# An antibody Fv against an AlpA family phage regulatory protein

The target is an AlpA family phage regulatory protein from Enterobacteriaceae, and the binder is an antibody Fv with one heavy and one light chain. The site poses a problem of charge. It is crowded with arginines, which call for acidic or hydrogen-bonding partners, but prolines and aromatic rings sit between them and call for packing. A good binder has to serve both.

All structures and outcomes below were computed by a prediction model. None was measured, and whether any of these designs really binds is unknown.

Target sequence: MTPEFISLDQAAAHFGISRSSIYNARRWHRPLFPRPVSLSIDRKHEYRFAELSEFLQNVAGDLLAKANAKREAAK

Starting design, heavy then light chain: VH: EVQLVESGGGLVKPGGSLKLSCAASGFRIRDFEMSWVRQSPEKRLEWVAEVDYDGDEKYYPDTLTGRFTISRDNAKNTLYLEMTSLRSEDTAMYYCASDDRDEDYWGQGTLVTVSA VL: DIVMTQSPSSLAVSVGEKVTMSCRSSQSLYLSYKNKIALAWFQQKPGQSPKMLIYWASNRASGVPDRFTGSGSGTDFTLTISSVQAEDLAVYYCKQDLYPQTFGGGTKLEIK

Backbone model:
């Protein structure tokens, strides 16, 4: 089941890409990077999965497609 | 009352180092990407550093990479800028700012003067 | 890096006059994802820090009077003050929000 909220580390695992790939997508497309949800001060920020997924598909779609093809080939 | 207060500026010789602090009150910096922006004596504005919400990713113009380090402590509601290998062209008023698309908060600045 | 060029460098007008100032970018600031333009305008009054007036090229920030209007697309942008007030004495900067972020050189507005 896809979570409603996700951290960037969890997103990297979910999409099968590196954390640095997510940060690179943010770097080059920063004004469109989604805002996190506000959480307690003790926790790393999470993002609405739908918003983060939409961002990554639009700015790093080839990377996500490559990762998915690799995962499918390994089955 | 929203407030950002920079400190740590001063007179330093070329090659020296300084660490600037920015204390926030009236809002949580954890809700914003945070930036340092400097203004030269000629009133030109230059973005010098940005840090993401958690302090995990830090961004700089290529000309400043390796000399300046931004960091944040969300629990203390404080932003920092560590500057090394300072040059005369680094002389400026240094502003701490929240970095959002539709809302900004700025401090009053702290003056850094680099002079032989 | 994207170079932002503002003109004029300064101008002086009387209260009530219309002011137009321009900002040009060396590359397009259009972002097809979300159909946005990565341009903002800032006002810096004497002795104060900058304050955002306009974001996404044409959206007024909270509390900014209706007399301030941002417009333009691609590489050419305009800030218009429809009827200048005494408190509008400031330097106005444009800023592009792509990476790395850069500011224009500013337009100084003086009141006669």
């Amino acid at each position: 089941m896809t979570p409603e909220f996700i951290s960037l580390d969890q997103a990297a695992a979910h999409f099968g890409i590196s954390r640095s790939s997510i940060y690179n997508a943010r770097r080059w497309h920063r004004p469109l990077f989604p805002r996190p949800v506000s959480l307690s001060i003790d926790r790393k920020h999470e993002y609405r999965f739908a918003e983060l997924s939409e961002f990554l598909q639009n700015v790093a779609g080839d990377l996500l497609a490559k990762a998915n093809a690799k995962r499918e080939a390994a089955k | 009352e929203v407030q950002l207060v920079e400190s740590g500026g001063g007179l330093v010789k070329p090659g020296g180092s300084l660490k600037l602090s920015c204390a926030a009150s009236g809002f949580r910096i954890r809700d914003f990407e945070m930036s340092w922006v400097r203004q030269s004596p000629e009133k030109r504005l230059e973005w010098v550093a940005e840090v993401d919400y958690d302090g995990d990713e830090k961004y700089y113009p290529d000309t400043l990479t390796g000399r300046f380090t931004i960091s944040r402590d969300n629990a203390k509601n404080t932003l920092y800028l560590e500057m090394t290998s300072l040059r005369s062209e680094d002389t400026a008023m240094y502003y701490c700012a929240s970095d959002d698309r539709d809302e900004d908060y700025w401090g009053q600045g702290t003056l850094v003067t680099v002079s032989a | 890096d994207i170079v932002m060029t503002q003109s004029p460098s300064s101008l002086a007008v009387s209260v009530g006059e219309k002011v137009t100032m321009s900002c040009r970018s060396s590359q397009s600031l259009y972002l097809s994802y979300k159909n946005k333009i990565a341009l903002a305008w800032f006002q810096q009054k004497p002795g104060q820090s900058p304050k955002m007036l306009i974001y996404w090229a044409s959206n007024r920030a909270s509390g900014v009077p209706d007399r301030f209007t941002g417009s333009g697309s691609g590489t050419d942008f305009t800030l218009t003050i429809s009827s200048v007030q005494a408190e509008d004495l400031a330097v106005y900067y444009c800023k592009q929000d792509l990476y790395p972020q850069t500011f224009g050189g500013g337009t100084k507005l003086e009141i006669k």

Residues are numbered sequentially along each chain. In the starting model, the heavy chain covered the target's helix around Arg26 and Arg30 and the loop from Ser38 to His45. The light chain packed around the target's Pro31 and Leu32. This starting design was the first reference.

## CDR-H1 and CDR-H2 at the Ser38–His45 loop

The first design carried one edit, heavy-chain aspartate 54 to tryptophan. It was a poorer predicted binder than the reference. Asp54, in CDR-H2, had packed on the target's Lys44 and His45 and hydrogen-bonded to His45. Trp54 packed on the target's Pro36 and His45 without those hydrogen bonds, and nearby heavy-chain Arg30 also lost contacts with His45. Losing a negative charge beside a lysine probably hurt.

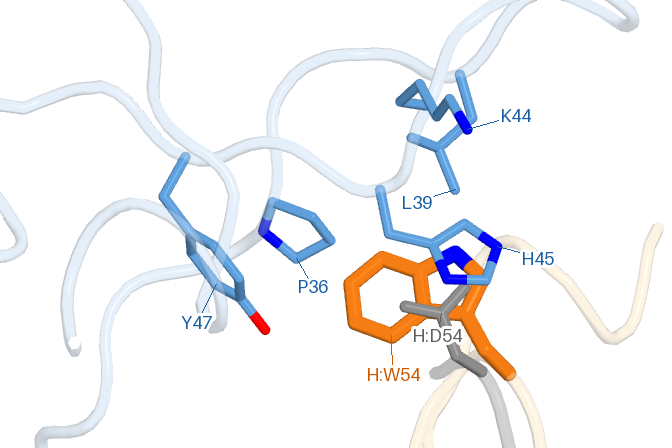
Heavy-chain aspartate 54 to tryptophan, old side chain gray and new one orange, near the target's Pro36, Lys44 and His45 in blue. The close-ups each come from a single predicted structure, whose polar contacts are dashed; some don't hold up in repeat predictions, and the text doesn't count them.

The next design changed heavy-chain aspartate 31 to lysine. It ranked level with the reference, which stayed in place. Asp31, in CDR-H1, had only brushed the target's Ser38, and Lys31 made no lasting contact at all. With so little at stake in either form, even a reversal of charge probably had little to act on.

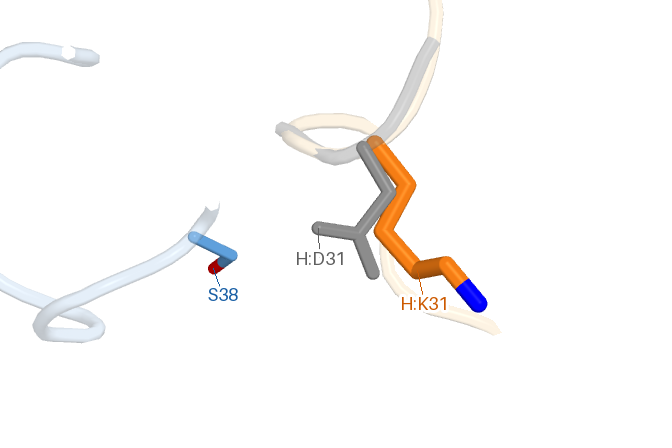
Heavy-chain aspartate 31 to lysine, with the target's Ser38.

Heavy-chain arginine 30 to threonine followed, again in CDR-H1. The modelled interface neither improved nor deteriorated noticeably. The arginine side chain had hydrogen-bonded to the backbone of the target's Leu39, Ser40 and Arg43, and packed on Ile41 and His45. Thr30 gave all that up but hydrogen-bonded to His45 through both its backbone and its side chain. A small polar residue was perhaps adequate here, though the contact list alone would have suggested a loss.

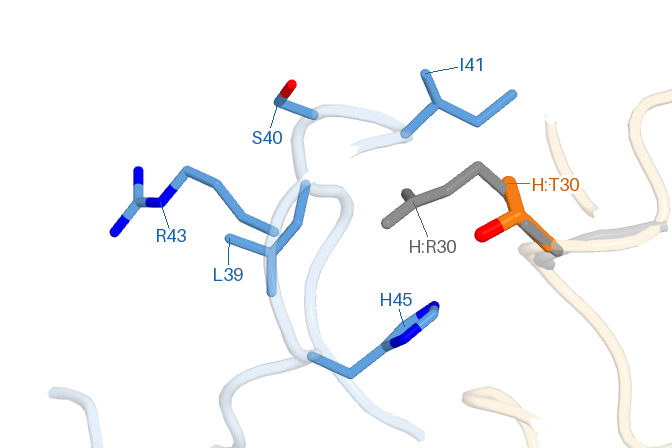
Heavy-chain arginine 30 to threonine, with the target's Leu39, Ser40, Ile41, Arg43 and His45.

## CDR-H3 and the light chain

The next design combined heavy-chain aspartate 100 to serine, heavy-chain arginine 101 to proline and light-chain tyrosine 99 to phenylalanine. It was expected to bind about as well as the reference. In CDR-H3, Ser100 replaced a salt bridge to the target's Arg35 with a hydrogen bond, while Pro101 packed on Pro31 in place of the arginine's hydrogen bonds to the backbone of Pro31 and Phe33. In CDR-L3, Phe99 lost a hydrogen bond to the target's Arg27 but still packed on Arg27 and Trp28, and now on Arg30. Gains and losses may have offset each other, but the edits were not separated.

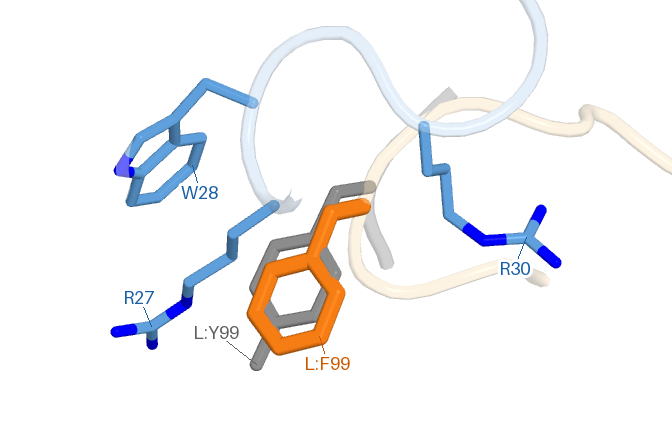
Light-chain tyrosine 99 to phenylalanine, with the target's Arg27, Trp28 and Arg30.

Another triple edit took heavy-chain arginine 30 to asparagine, heavy-chain aspartate 54 to histidine and light-chain tyrosine 33 to histidine. This design ranked far lower than the reference. The model could not place any of the three new side chains reliably, so their contacts cannot be read. What was put at risk is clearer: the contacts of Arg30 and Asp54 with the target's Ser38–His45 loop, and the packing of light-chain Tyr33 on Leu32, Glu54, Phe55 and Asn58. Which edit did the damage is unknown.

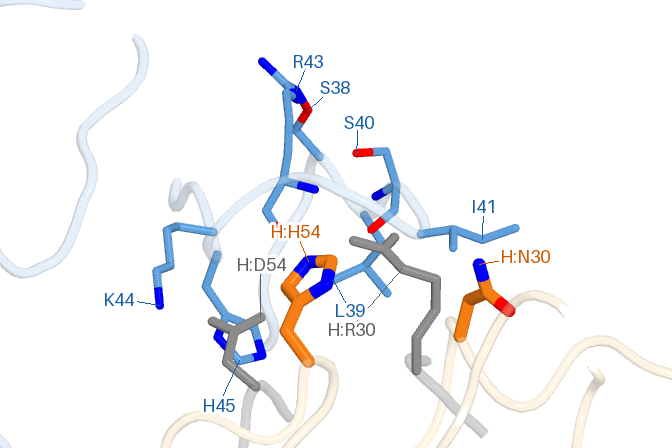
Heavy-chain arginine 30 to asparagine and aspartate 54 to histidine, with the target's loop from Ser38 to His45.

## CDR-H2 along the arginine helix

Heavy-chain tyrosine 59 to aspartate came next, at the far end of CDR-H2. It was a better predicted binder and became the new reference. Tyr59 had packed on the target's Arg26 and Arg27, whereas Asp59 packed on Arg27 and formed a salt bridge with it. Nearby, heavy-chain Glu50 and light-chain Asp97 lost salt bridges to Arg30, while heavy-chain Glu33 gained packing on it. A small polar side chain probably suited this arginine-lined spot better than a bulky ring.

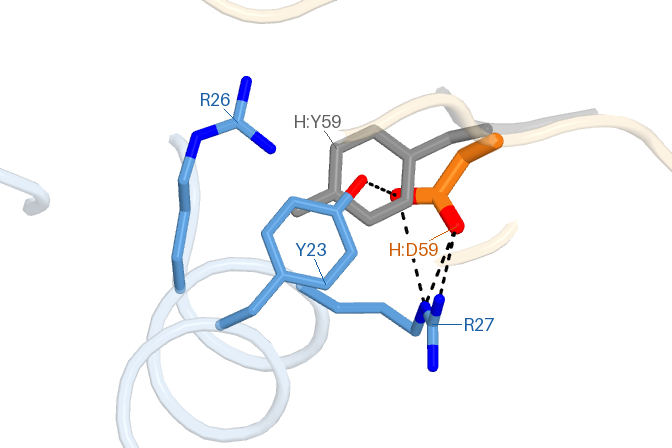
Heavy-chain tyrosine 59 to aspartate, with the target's Tyr23, Arg26 and Arg27.

Built on that reference, the next design changed three heavy-chain residues: aspartate 54 to glutamate, glutamate 57 to glutamine and aspartate 102 to glutamate. The modelled interface improved again, and this design became the reference. Glu54 kept only packing on the target's His45. Gln57 still packed on Tyr23 and added hydrogen bonds to its backbone and to Arg26. Glu102, in CDR-H3, lost its predecessor's salt bridge to Arg35. Elsewhere, heavy-chain Arg28 gained a hydrogen bond to the backbone of Leu39, and heavy-chain Asp52 gained one to Tyr23. The new polar contacts of Gln57 may have helped, but the gain belongs to the trio.

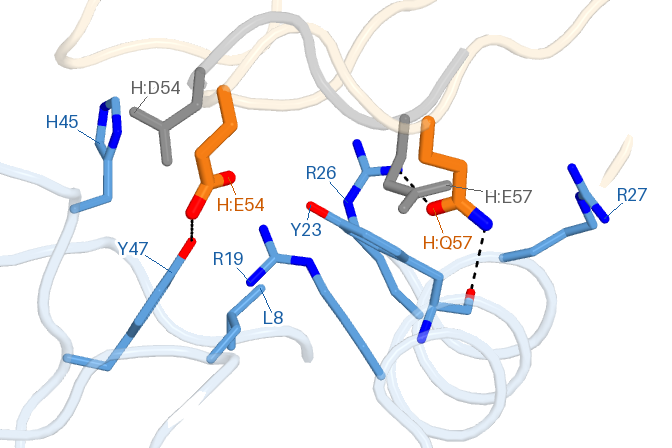
Heavy-chain aspartate 54 to glutamate and glutamate 57 to glutamine, with the target's Tyr23, Arg26 and His45.

## CDR-H1 and the middle of CDR-H2

Three more heavy-chain edits were then made together: arginine 30 to lysine, phenylalanine 32 to tyrosine and aspartate 56 to alanine. The design ranked about level with the reference, which was kept. Lys30 reproduced every contact of Arg30, as its matching charge and similar length might suggest. Tyr32, like Phe32, stayed at the margin near the target's Arg35. Ala56 still packed on Tyr23 but lost the aspartate's salt bridge to Arg19 and hydrogen bond to Tyr23, with no visible penalty for the set.

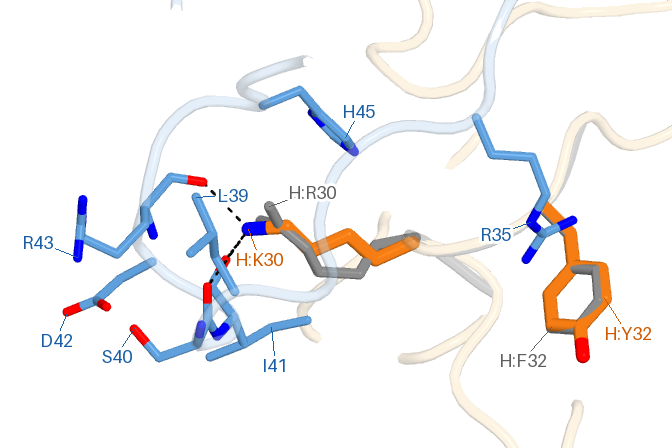
Heavy-chain arginine 30 to lysine and phenylalanine 32 to tyrosine, with the target's Arg35, Leu39, Ser40, Ile41, Arg43 and His45.

Heavy-chain arginine 28 to glutamine was tried alone. It was expected to be a weaker binder than the reference. Arg28, in CDR-H1, had hydrogen-bonded to the target's Ser38 and to the backbone of Leu39. Gln28 held neither contact. Its shorter, uncharged side chain probably could not replace the arginine's reach.

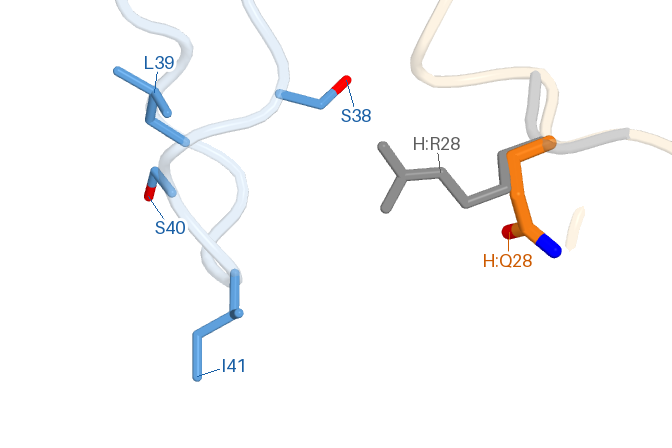
Heavy-chain arginine 28 to glutamine, with the target's Ser38 and Leu39.

Heavy-chain aspartate 56 to arginine reversed a charge in CDR-H2. The predicted binding was essentially unchanged. Asp56 had paired with the target's Arg19 and hydrogen-bonded to Tyr23; Arg56 sat close to Arg19, like charge near like, and kept only packing on Tyr23. These contacts would have suggested a loss, so they do not explain the result.

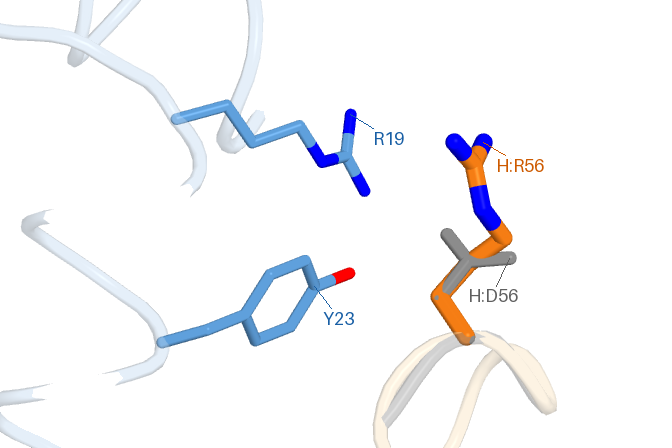
Heavy-chain aspartate 56 to arginine, with the target's Arg19 and Tyr23.

Heavy-chain aspartate 59 to serine returned to the end of CDR-H2. This design matched the reference in rank and did not replace it. Ser59 exchanged the salt bridge to the target's Arg27 for a hydrogen bond, and the backbone of neighboring heavy-chain Lys58 added another. Serine is also small and polar, which may be why it served about as well.

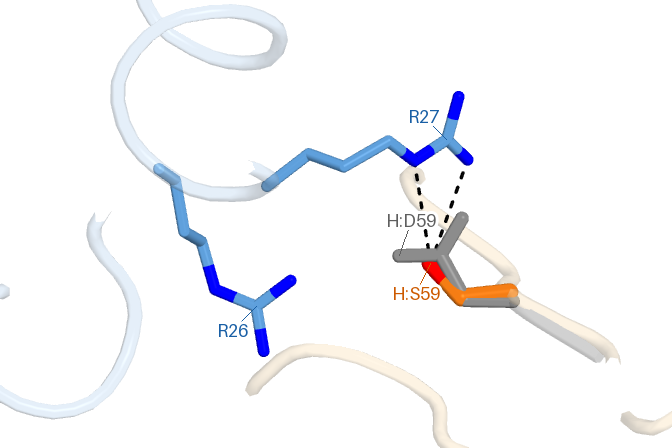
Heavy-chain aspartate 59 to serine, with the target's Arg26 and Arg27.

## The aromatic contact of CDR-H2 and the tip of CDR-H3

Heavy-chain tyrosine 53 to glycine removed a whole side chain. The modelled interface deteriorated sharply. Tyr53 had packed on the target's Phe33, Pro36 and His45, and Gly53 merely grazed His45. Heavy-chain Glu54 and Asp56 picked up contacts with Lys44, but heavy-chain Arg28 lost its hydrogen bond to Ser38. The missing aromatic packing is the likeliest reason.

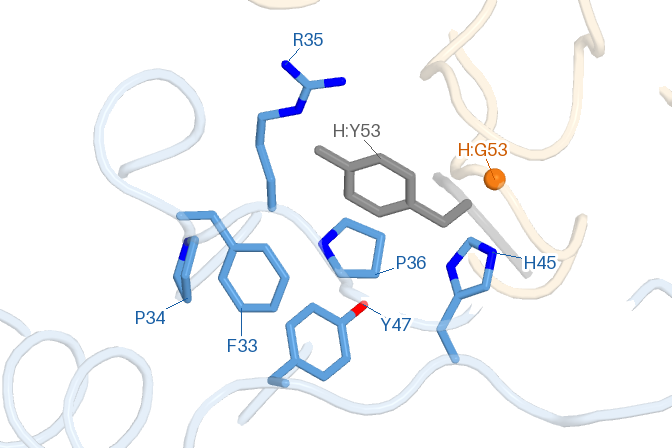
Heavy-chain tyrosine 53 to glycine, with the target's Phe33, Pro36 and His45.

The next design joined heavy-chain arginine 28 to threonine, aspartate 100 to tryptophan and arginine 101 to proline. It ranked lower than the reference. Thr28 lost the arginine's contacts with the target's Ser38 and Leu39, just as Gln28 had. Trp100 packed on Arg35 but gave up the salt bridge, and Pro101 kept packing on Pro31 without the arginine's hydrogen bonds to the backbone of Pro31 and Phe33. The shortened residue 28 may have contributed, but the shares cannot be divided.

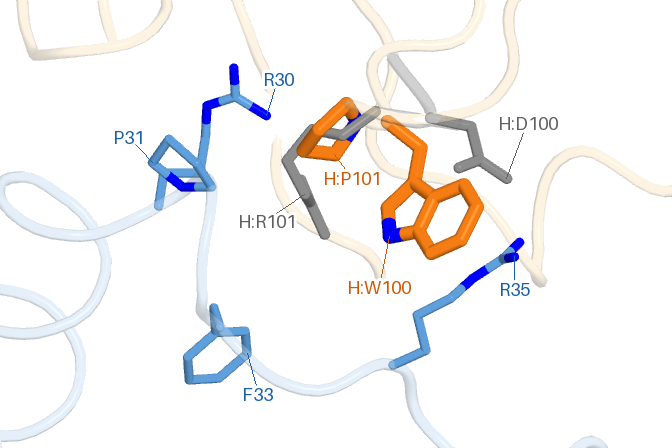
Heavy-chain aspartate 100 to tryptophan and arginine 101 to proline, with the target's Arg30, Pro31, Phe33 and Arg35.

## The helix face again, and the light chain

Heavy-chain aspartate 59 to tyrosine restored the starting residue within the improved reference. It was a far poorer predicted binder. Tyr59 still packed on the target's Arg27 but lost the salt bridge, and heavy-chain Asp52 lost its hydrogen bond to Tyr23. Heavy-chain Glu50 regained a salt bridge to Arg30, which did not make up for it. As before, the bulky ring probably fitted this spot poorly.

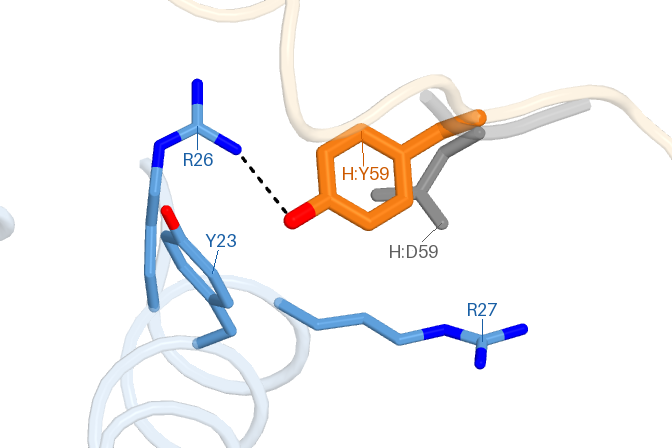
Heavy-chain aspartate 59 to tyrosine, with the target's Tyr23, Arg26 and Arg27.

Another design combined heavy-chain aspartate 56 to leucine, light-chain lysine 34 to histidine and light-chain tyrosine 99 to tryptophan. It was expected to be a much weaker binder. Leu56 kept only packing on the target's Tyr23. His34, in CDR-L1, packed on Leu32 and Val59 but lost the lysine's salt bridge to Glu54. Trp99 packed on Arg27 and Trp28 as the tyrosine had. The lost charge pairs may have mattered, but no single edit can be blamed.

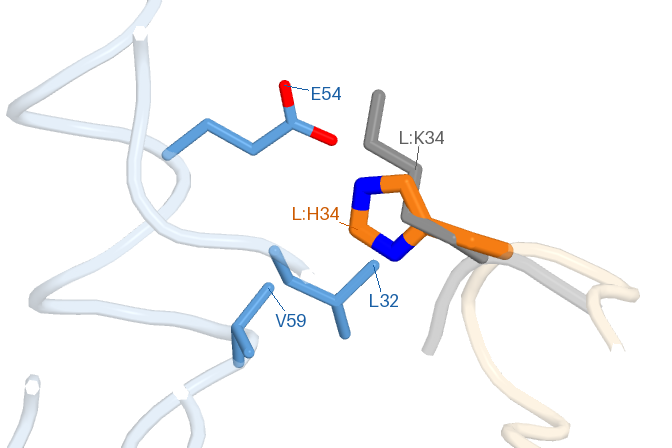
Light-chain lysine 34 to histidine, with the target's Leu32, Glu54 and Val59.

Heavy-chain aspartate 52 to glutamate kept the charge and lengthened the side chain. The design ranked on a par with the reference. Glu52 still packed on the target's Tyr23 and Arg26 but lost the hydrogen bond to Tyr23. Keeping the acid near Arg26 may have been enough.

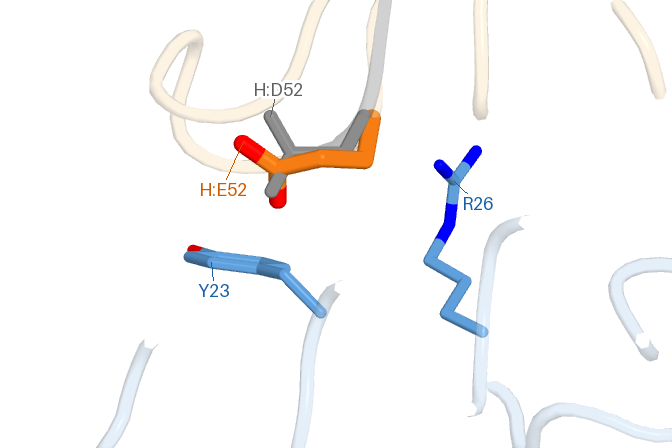
Heavy-chain aspartate 52 to glutamate, with the target's Tyr23 and Arg26.

The best design overall was therefore the one carrying heavy-chain Glu54, Gln57, Asp59 and Glu102. It was a far better predicted binder than the starting design.

Final design, heavy then light chain: VH: EVQLVESGGGLVKPGGSLKLSCAASGFRIRDFEMSWVRQSPEKRLEWVAEVDYEGDQKDYPDTLTGRFTISRDNAKNTLYLEMTSLRSEDTAMYYCASDDREEDYWGQGTLVTVSA VL: DIVMTQSPSSLAVSVGEKVTMSCRSSQSLYLSYKNKIALAWFQQKPGQSPKMLIYWASNRASGVPDRFTGSGSGTDFTLTISSVQAEDLAVYYCKQDLYPQTFGGGTKLEIK

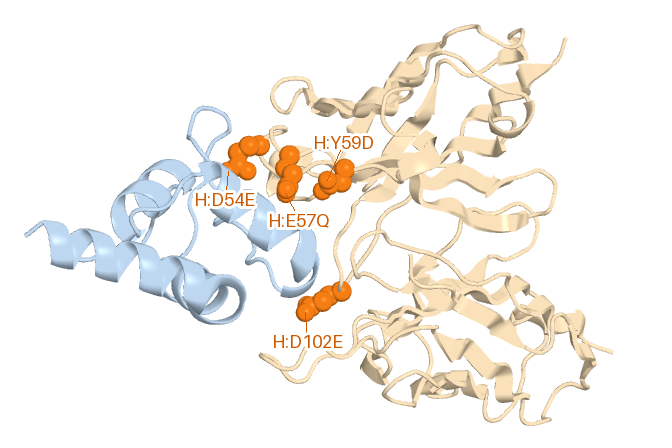
The whole final complex, target pale blue and binder pale orange, with the side chains that differ from the start as orange spheres.

## What this site wants from a binder

The predictions favor a small polar residue at heavy-chain position 59, facing the target's Arg27. Aspartate and serine ranked alike there, and tyrosine fared worse in both comparisons. They also favor an aromatic side chain at heavy-chain 53, against Phe33, Pro36 and His45, and a long, basic arginine at heavy-chain 28, reaching Ser38 and Leu39.

Heavy-chain position 54 appears to want an acid near Lys44 and His45. Tryptophan alone did worse there, while glutamate was accepted within an improved trio. Glutamine at 57 came with the same trio, so its own value is likely but unproven.

Other positions looked more forgiving. Heavy-chain 30 tolerated threonine alone and lysine in combination, 52 accepted glutamate, and 31 accepted lysine. Heavy-chain 56 tolerated even arginine, despite the nearby Arg19.

On the light chain, Tyr33 and Lys34 are best left alone: designs that replaced either one fell far behind, though always alongside other edits. Above all, the predictions advise against a bulky ring at heavy-chain 59, the loss of the aromatic at 53 and a shortened side chain at 28.